# Reshaping a nanobody against a RelE/ParE family toxin

The target is a type II toxin-antitoxin system RelE/ParE family toxin from Hyphobacterium.

Target sequence: MPRFRLSREAASDIEAIAHYTVEQWGDAQAIAYIDGLRATCEQIANHPELGVLIDGFEGKVRRFRSGHHVLHYRVRDGVMEIIAFRHKRSRKA

Starting nanobody, numbered sequentially along the chain: QVQLQESGGGLVQPGGSLRLSCAASGTISRDSVIGWYRQAPGKERELVASIILENFKIYAESVEGRFTISRDNVKNTLYLQMNSLKPEDTAMYYCRDRNSDSWGQGTQVTVSS

The two are predicted to dock like this:
């Protein structure tokens, strides 16, 4: 059973991040960075309360920082869902 | 430039299984973002599953637990194992390498009783 799932938007985000990080940092650093994002997804799936609750969203959305990105997520039907990966300097982070 | 060719589609009953293959003309590198997409008539093409770089696998919610993506780096082939197929899985399935922005020609999967 998966410990977390990605929304359609989050799946697109992580593909774009992978492409960008390969271009900017090369293969080895990009692989390490993406593995760090995956490990963070697993960490917050195990401990969903670690993220900061964002007021004003139905469904109790939380945010948690990993490197240069902020993960937006929620727990729905007992499953942690990653809603988006936002760059830390994005106005939507 | 990678050329991609899908195979393994067909007609199958609900609950059945199929395995799609995507043969690549060259080496699928460790920096690849390569995956499967599908498009049903009248709908937008959507992600089904992707392998991000070496080993980060992601799946659309609608297929998680039923589909498994894998690749064979010796054969330069990407696979999609599809189990517990449903009528809503009916679509043209495409292989895509995002790094080269290459698409295969597609293989039809039809799930019908």
């Amino acid at each position: 059973m998966p410990r977390f799932r990605l929304s359609r938007e989050a799946a697109s985000d992580i593909e774009a991040i992978a492409h960008y990080t390969v271009e900017q940092w090369g293969d080895a650093q990009a692989i390490a960075y993406i593995d760090g994002l995956r490990a963070t997804c697993e960490q917050i799936a195990n401990h969903p309360e670690l993220g900061v609750l964002i007021d004003g969203f139905e469904g109790k959305v939380r945010r948690f920082r990993s490197g240069h990105h902020v993960l937006h997520y929620r727990v729905r039907d007992g499953v942690m869902e990653i809603i988006a990966f936002r760059h830390k300097r994005s106005r939507k982070a | 430039q990678v050329q991609l060719q899908e195979s393994g589609g067909g007609l199958v009953q609900p609950g059945g299984s199929l395995r799609l293959s995507c043969a690549a003309s060259g080496t699928i590198s460790r920096d690849s973002v390569i995956g499967w997409y599908r498009q049903a008539p009248g709908k937008e093409r959507e992600l089904v599953a992707s392998i991000i770089l070496e080993n980060f696998k992601i799946y659309a919610e609608s297929v998680e637990g039923r589909f498994t993506i894998s690749r064979d780096n010796v054969k330069n082939t990407l696979y999609l194992q599809m189990n517990s197929l449903k009528p809503e899985d009916t679509a043209m399935y495409y292989c895509r390498d995002r790094n080269s922005d290459s698409w295969g020609q597609g293989t039809q999967v039809t799930v019908s009783s």

All structures and binding effects described here are computed predictions, not experimental findings.

## E54I and Y59V

The first candidate changes two nanobody CDR2 residues: Glu54, which rests against the target's Ile31, and Tyr59, which grazes its Leu6. The predicted consequence is weakened binding.

The candidate cannot be placed on the target with confidence, so neither substitution can be singled out. The starting design remains the reference, the best design so far.

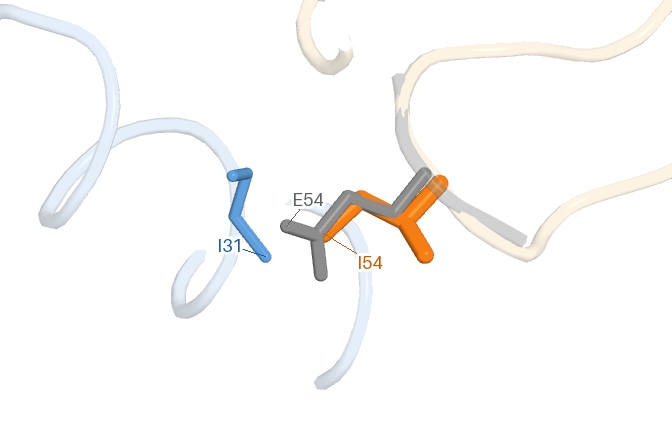
E54I beside target Ile31, with the old side chain gray, the new one orange and target residues blue. Only one of the repeated predictions is pictured each time, with dashes for its possible hydrogen bonds; a bond that most other predictions lack is treated as absent in the text.

## I58Y

Ile58, in CDR2, lies against the target's Leu6 and Ala11. I58Y is predicted to improve binding by a large margin, and it is carried forward.

Tyr58 keeps those contacts and reaches target Arg8, as does the nanobody's Leu47, while binder Phe56 gains target Leu6 and Leu37. The broad ring seems to fill this surface better, outweighing the loss of hydrogen bonds from binder Tyr37 and Ser50 to target Glu15.

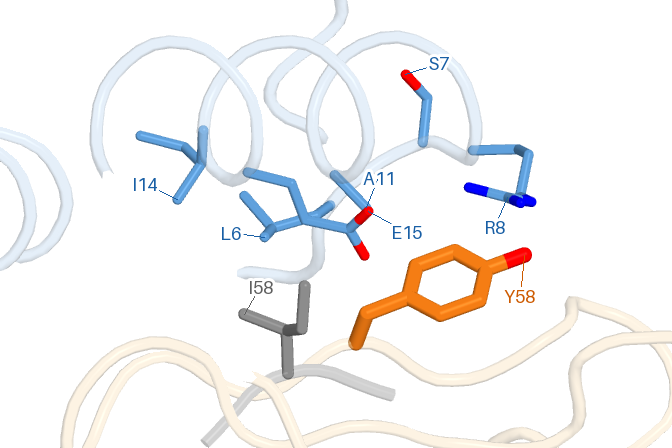
I58Y among target Leu6, Ser7, Arg8, Ala11, Ile14 and Glu15.

## F56Y and K57G

In CDR2, Phe56 nestles among the target's Phe4, Leu6, Ile14, Leu37 and their neighbors, while Lys57 only brushes Leu6. Grafting F56Y and K57G onto the reference greatly loosens its predicted grip.

No reliable binding arrangement emerges. A hydroxyl may be costly to bury in this largely hydrophobic pocket, or glycine may make the loop too flexible.

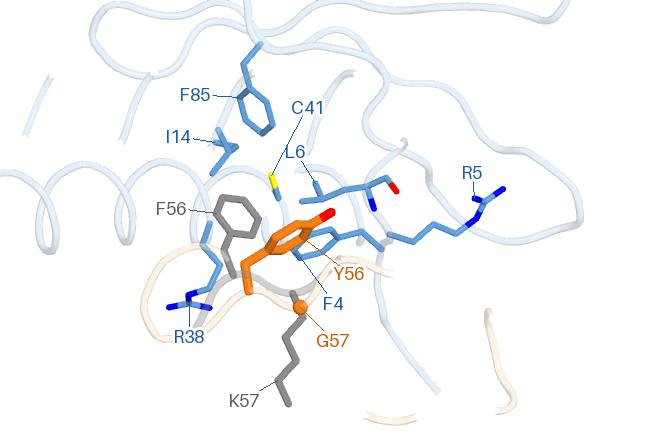
F56Y and K57G laid onto the earlier design's pose, near target Phe4, Leu6, Ile14 and Arg38.

## Y58E and Y59F

The nanobody's Tyr58 covers target Leu6, Arg8 and Ala11, and Tyr59 skims Leu6. With Y58E and Y59F, modelled binding suffers badly.

The candidate has no dependable pose to inspect. Replacing the ring at 58 with a carboxylate looks more disruptive than removing a hydroxyl at 59, although the two effects cannot be separated.

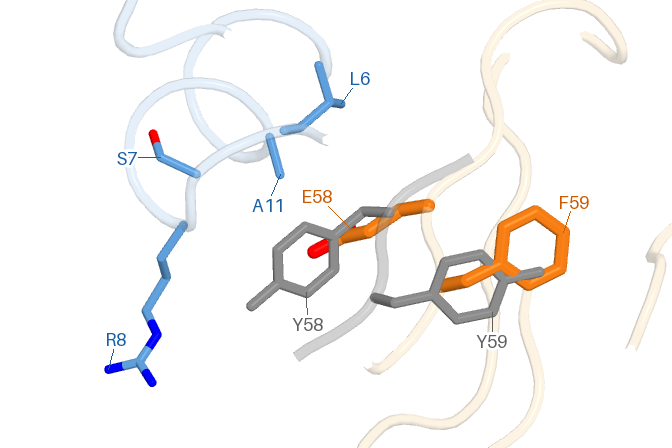
Y58E and Y59F beside target Leu6, Ser7, Arg8 and Ala11.

## V33T and N55R

Val33 in CDR1 touches the target's Glu15, and Asn55 in CDR2 hydrogen-bonds to its Asp35. Our model suggests that V33T with N55R enhances recognition of the target, and both join the reference.

Thr33 stays against Glu15. Arg55 lies along target Ile34, forms a salt bridge with Asp35 and makes a backbone hydrogen bond with Arg38. The charge pair is a plausible source of the gain, though threonine may contribute. Binder Arg30 and Glu54 lose touch with target Ile31.

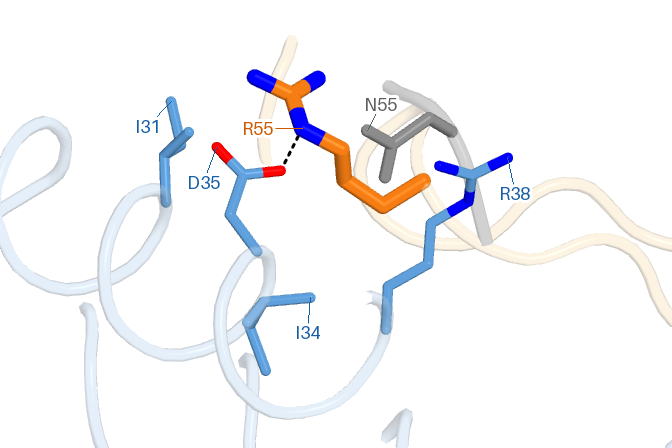
N55R near target Ile31, Ile34, Asp35 and Arg38.

## T33H and S50N

Both substitutions face the target's Glu15, which Thr33 contacts and CDR2's Ser50 only just reaches. The expected consequence is roughly preserved binding, so the reference stands.

Asn50 makes a hydrogen bond to Glu15, while His33 merely grazes Glu15 and Ala18. The new bond may offset the lost packing.

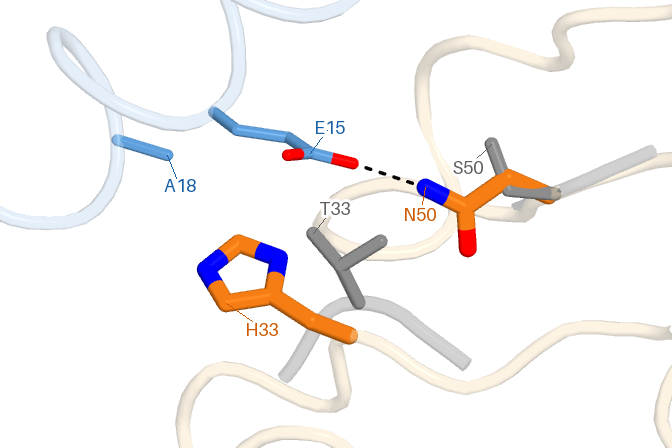
T33H and S50N beside target Glu15 and Ala18.

## S50G

This candidate removes the side chain of the nanobody's Ser50, which has only marginal contact with target Glu15. S50G is expected to impair binding severely.

The pose becomes uncertain, which so faint a contact does not explain. Glycine may destabilize the strand leading into CDR2, something asparagine would be less likely to do.

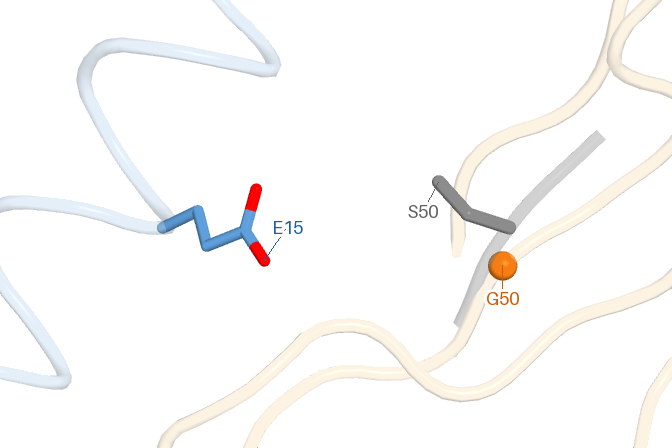
S50G next to target Glu15.

## I52E and Y59R

CDR2's Ile52 sits against target Ala11, Ile14 and Glu15, and Tyr59 now makes a backbone hydrogen bond with target Arg5. Adding I52E and Y59R to the reference sharply loosens its computed grip.

The nanobody shifts. Arg59 keeps the backbone bond, but Glu52 leaves Ala11 and Ile14 and lies against Glu15 and Ala18. Losing hydrophobic contact while bringing two acids together is a likely cost, though Arg59 may add to it.

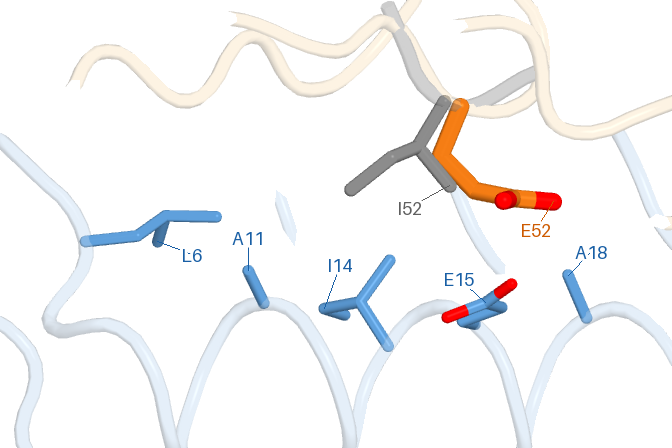
I52E among target Leu6, Ala11, Ile14, Glu15 and Ala18.

## R55W and Y58L

The nanobody's Arg55 pairs with target Asp35, and Tyr58 spans the target from Leu6 to Arg8, along with Ala11. Under R55W and Y58L, predicted binding suffers heavily.

No trustworthy complex is obtained. Tryptophan cannot form the salt bridge and leucine lacks the ring's breadth, so either could be responsible.

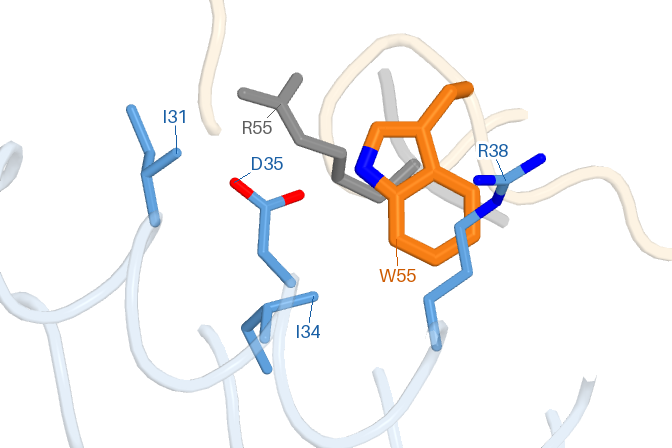
R55W laid onto the earlier design's pose, near target Ile31, Ile34, Asp35 and Arg38.

## T33Y and Y58M

Here the nanobody's Thr33, against target Glu15, becomes tyrosine, and Tyr58, over Leu6, Ser7, Arg8 and Ala11, becomes methionine. Our model suggests that the pair strongly hinders recognition.

Tyr33 hydrogen-bonds to Glu15. Met58 touches Leu6, Ala11 and Ile14 but leaves Ser7 and Arg8, and binder Leu47 also loses Arg8. Uncovering that patch may cost more than the new bond returns, though the bulk of Tyr33 could also matter.

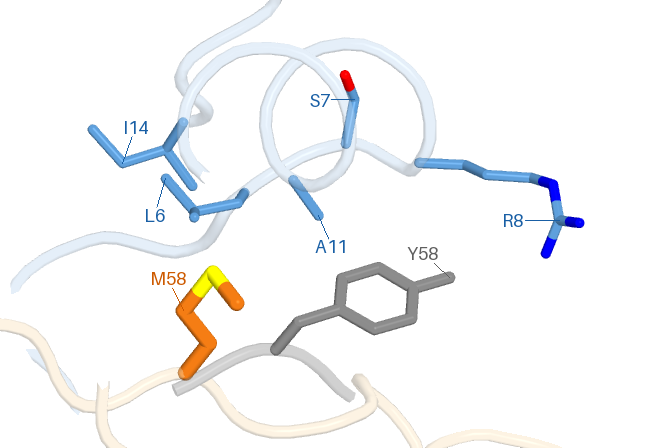
Y58M among target Leu6, Ser7, Arg8, Ala11 and Ile14.

## S100R

Ser100, in CDR3, has no lasting contact with the target. The predicted consequence of S100R is essentially preserved binding, and the substitution is not kept.

Arg100 finds no steady partner either, which probably explains why the added charge brings nothing. Elsewhere, binder Asp31 regains contact with target Asp27.

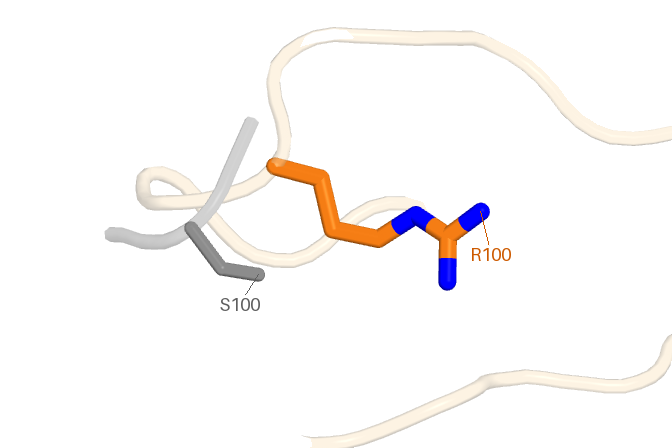
S100R, with no target residue close enough to be drawn.

## F56V

The nanobody's Phe56 fills a pocket lined by target Phe4, Leu6, Ile14, Ile34, Leu37, Arg38, Cys41 and Phe85. F56V is predicted to impair binding profoundly.

The candidate has no convincing placement, and this time a single substitution is responsible. Valine is hydrophobic but short, so the pocket appears to need a side chain that fills it.

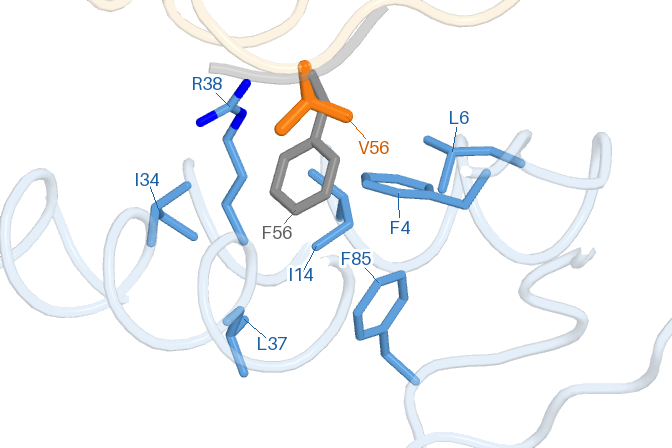
F56V laid onto the earlier design's pose, among target Phe4, Leu6, Ile14, Ile34, Leu37, Arg38 and Phe85.

## D31L and L53F

Asp31 in CDR1 touches target Val22 and sits near the like charge of Asp27. Leu53 in CDR2 meets target Ala18 and Ile34. Grafting D31L and L53F onto the reference greatly improves its predicted grip, and both are carried forward.

Leu31 rests on target Asp27 and Ile31. Phe53 keeps leucine's partners and extends over Val22, Ala30 and Ile31, while binder Thr33 gains a hydrogen bond to Glu15. Relieved repulsion and fuller hydrophobic coverage may both help.

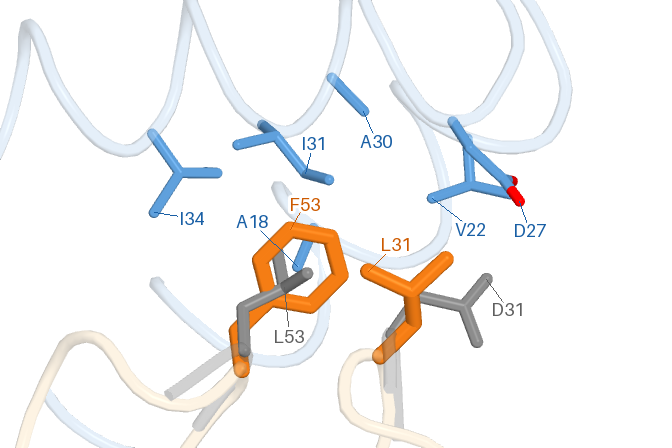
L53F and D31L among target Ala18, Val22, Asp27, Ala30, Ile31 and Ile34.

## F53I and Y58E

This candidate replaces two nanobody rings: Phe53, on the target's helical patch around Ala18 and Ile31, and Tyr58, on the surface around Arg8. With F53I and Y58E, computed binding suffers, and the reference stays.

Ile53 retains only Ala18, and Glu58 only Ala11. Binder Leu47 again loses Arg8. Neither smaller side chain seems able to cover what the ring did.

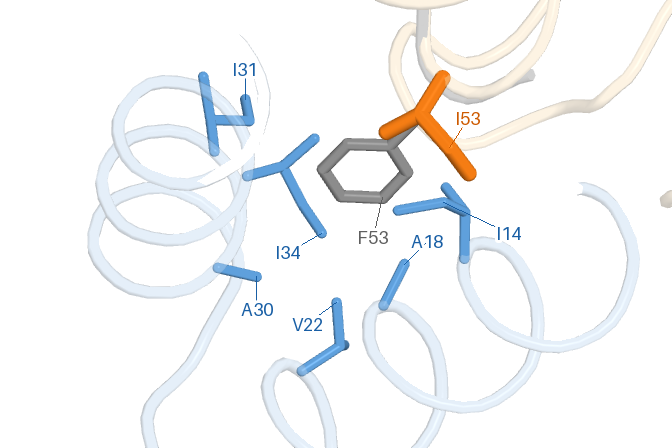
F53I near target Ile14, Ala18, Val22, Ala30, Ile31 and Ile34.

## F56L and Y58F

Phe56 occupies the target's hydrophobic pocket, and Tyr58 covers the adjoining Leu6, Ser7, Arg8 and Ala11. Our model suggests that F56L with Y58F greatly hinders recognition.

Phe58 keeps the tyrosine's contacts, but Leu56 holds only Phe4, Ile14 and Arg38. An underfilled pocket is the likelier cause, as with valine. The missing hydroxyl may still matter, since binder Leu47 loses Arg8 here too.

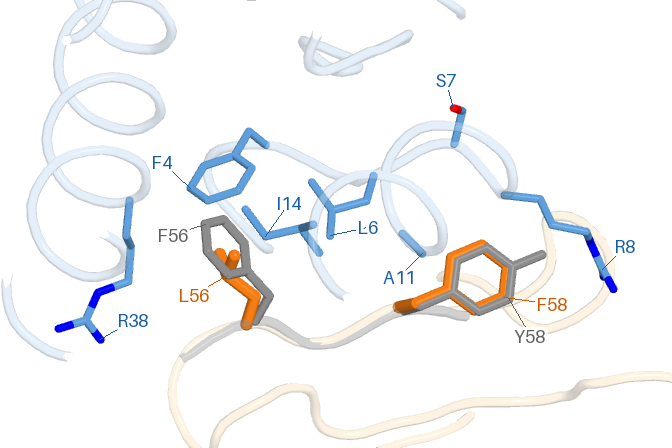
F56L and Y58F among target Phe4, Leu6, Arg8, Ala11, Ile14 and Arg38.

## F53R and R55H

The nanobody's Phe53 covers the nonpolar patch around target Val22 and Ile31, while Arg55 pairs with Asp35. The modelled consequence of F53R and R55H is weakened binding.

Arg53 takes over the salt bridge to Asp35 but abandons the patch, and His55 touches only target Arg38. Binder Thr33 also loses its hydrogen bond to Glu15. Relocating the charge pair apparently cannot make up for the lost packing.

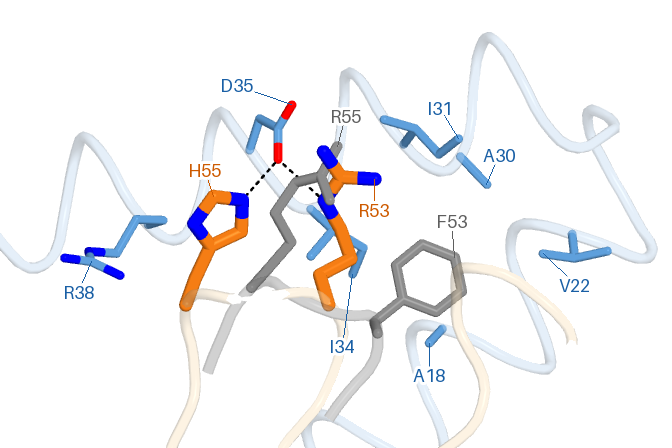
F53R and R55H near target Ala18, Val22, Ile31, Ile34, Asp35 and Arg38.

## R55K and Y58E

The nanobody's Arg55 engages target Ile34, Asp35 and Arg38, and Tyr58 lies across Leu6, Ser7, Arg8 and Ala11. R55K with Y58E is expected to impair binding, so the reference is unchanged.

Lys55 keeps the Asp35 salt bridge, but the backbone hydrogen bond is gone and its charge sits near Arg38. Glu58 forms a salt bridge with Arg8 while giving up Leu6 and Ser7. The new charge pair seems insufficient to repay these losses.

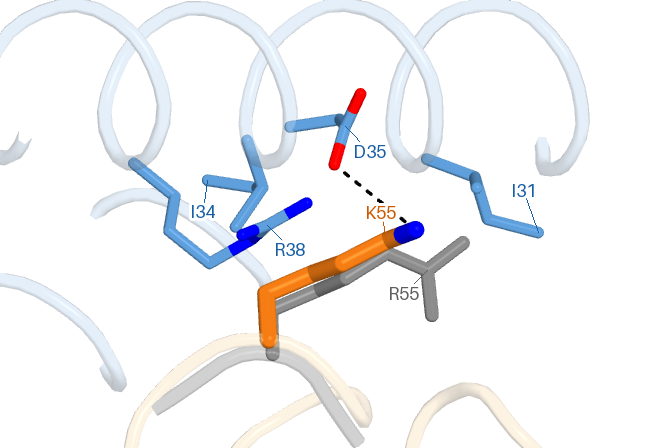
R55K near target Ile31, Ile34, Asp35 and Arg38.

## The final design and what the target wants

The best design overall carries D31L, V33T, L53F, N55R and I58Y. It has a confidently modelled interface and is predicted to bind far better than the start.

Final sequence: QVQLQESGGGLVQPGGSLRLSCAASGTISRLSTIGWYRQAPGKERELVASIIFERFKYYAESVEGRFTISRDNVKNTLYLQMNSLKPEDTAMYYCRDRNSDSWGQGTQVTVSS

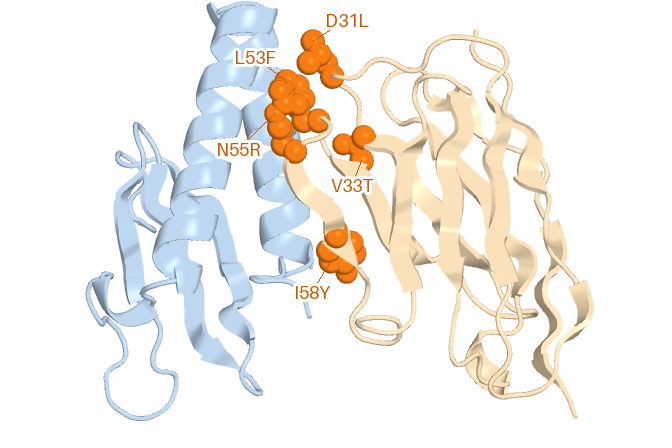
The whole final complex, with the target pale blue, the nanobody pale orange and the side chains that differ from the start as orange spheres.

The predictions favor an interface carried by aromatic rings in CDR2. Phe56 fills the pocket around target Phe4, Ile14 and Leu37. Tyr58 covers Leu6, Ser7, Arg8 and Ala11, and has the clearest single-substitution gain behind it. Phe53 spreads over Ala18, Val22, Ala30, Ile31 and Ile34. Beside these rings, hydrophobic side chains are favored at binder positions 52 and 31.

Polar contacts complete the modelled interface. Arginine at 55 suits target Asp35, and Thr33 and CDR3's Arg98 engage target Glu15. Binder Glu64 and a backbone hydrogen bond from Tyr59 hold target Arg5.

The predictions argue most directly against valine at 56 and glycine at 50. Paired substitutions also caution against leucine or tyrosine at 56, non-aromatic side chains at 53 or 58, and acids at 31 or 52, near the target's own acids. Added charge at 100 brings no predicted benefit, and no candidate that trades a ring for a salt bridge comes out ahead.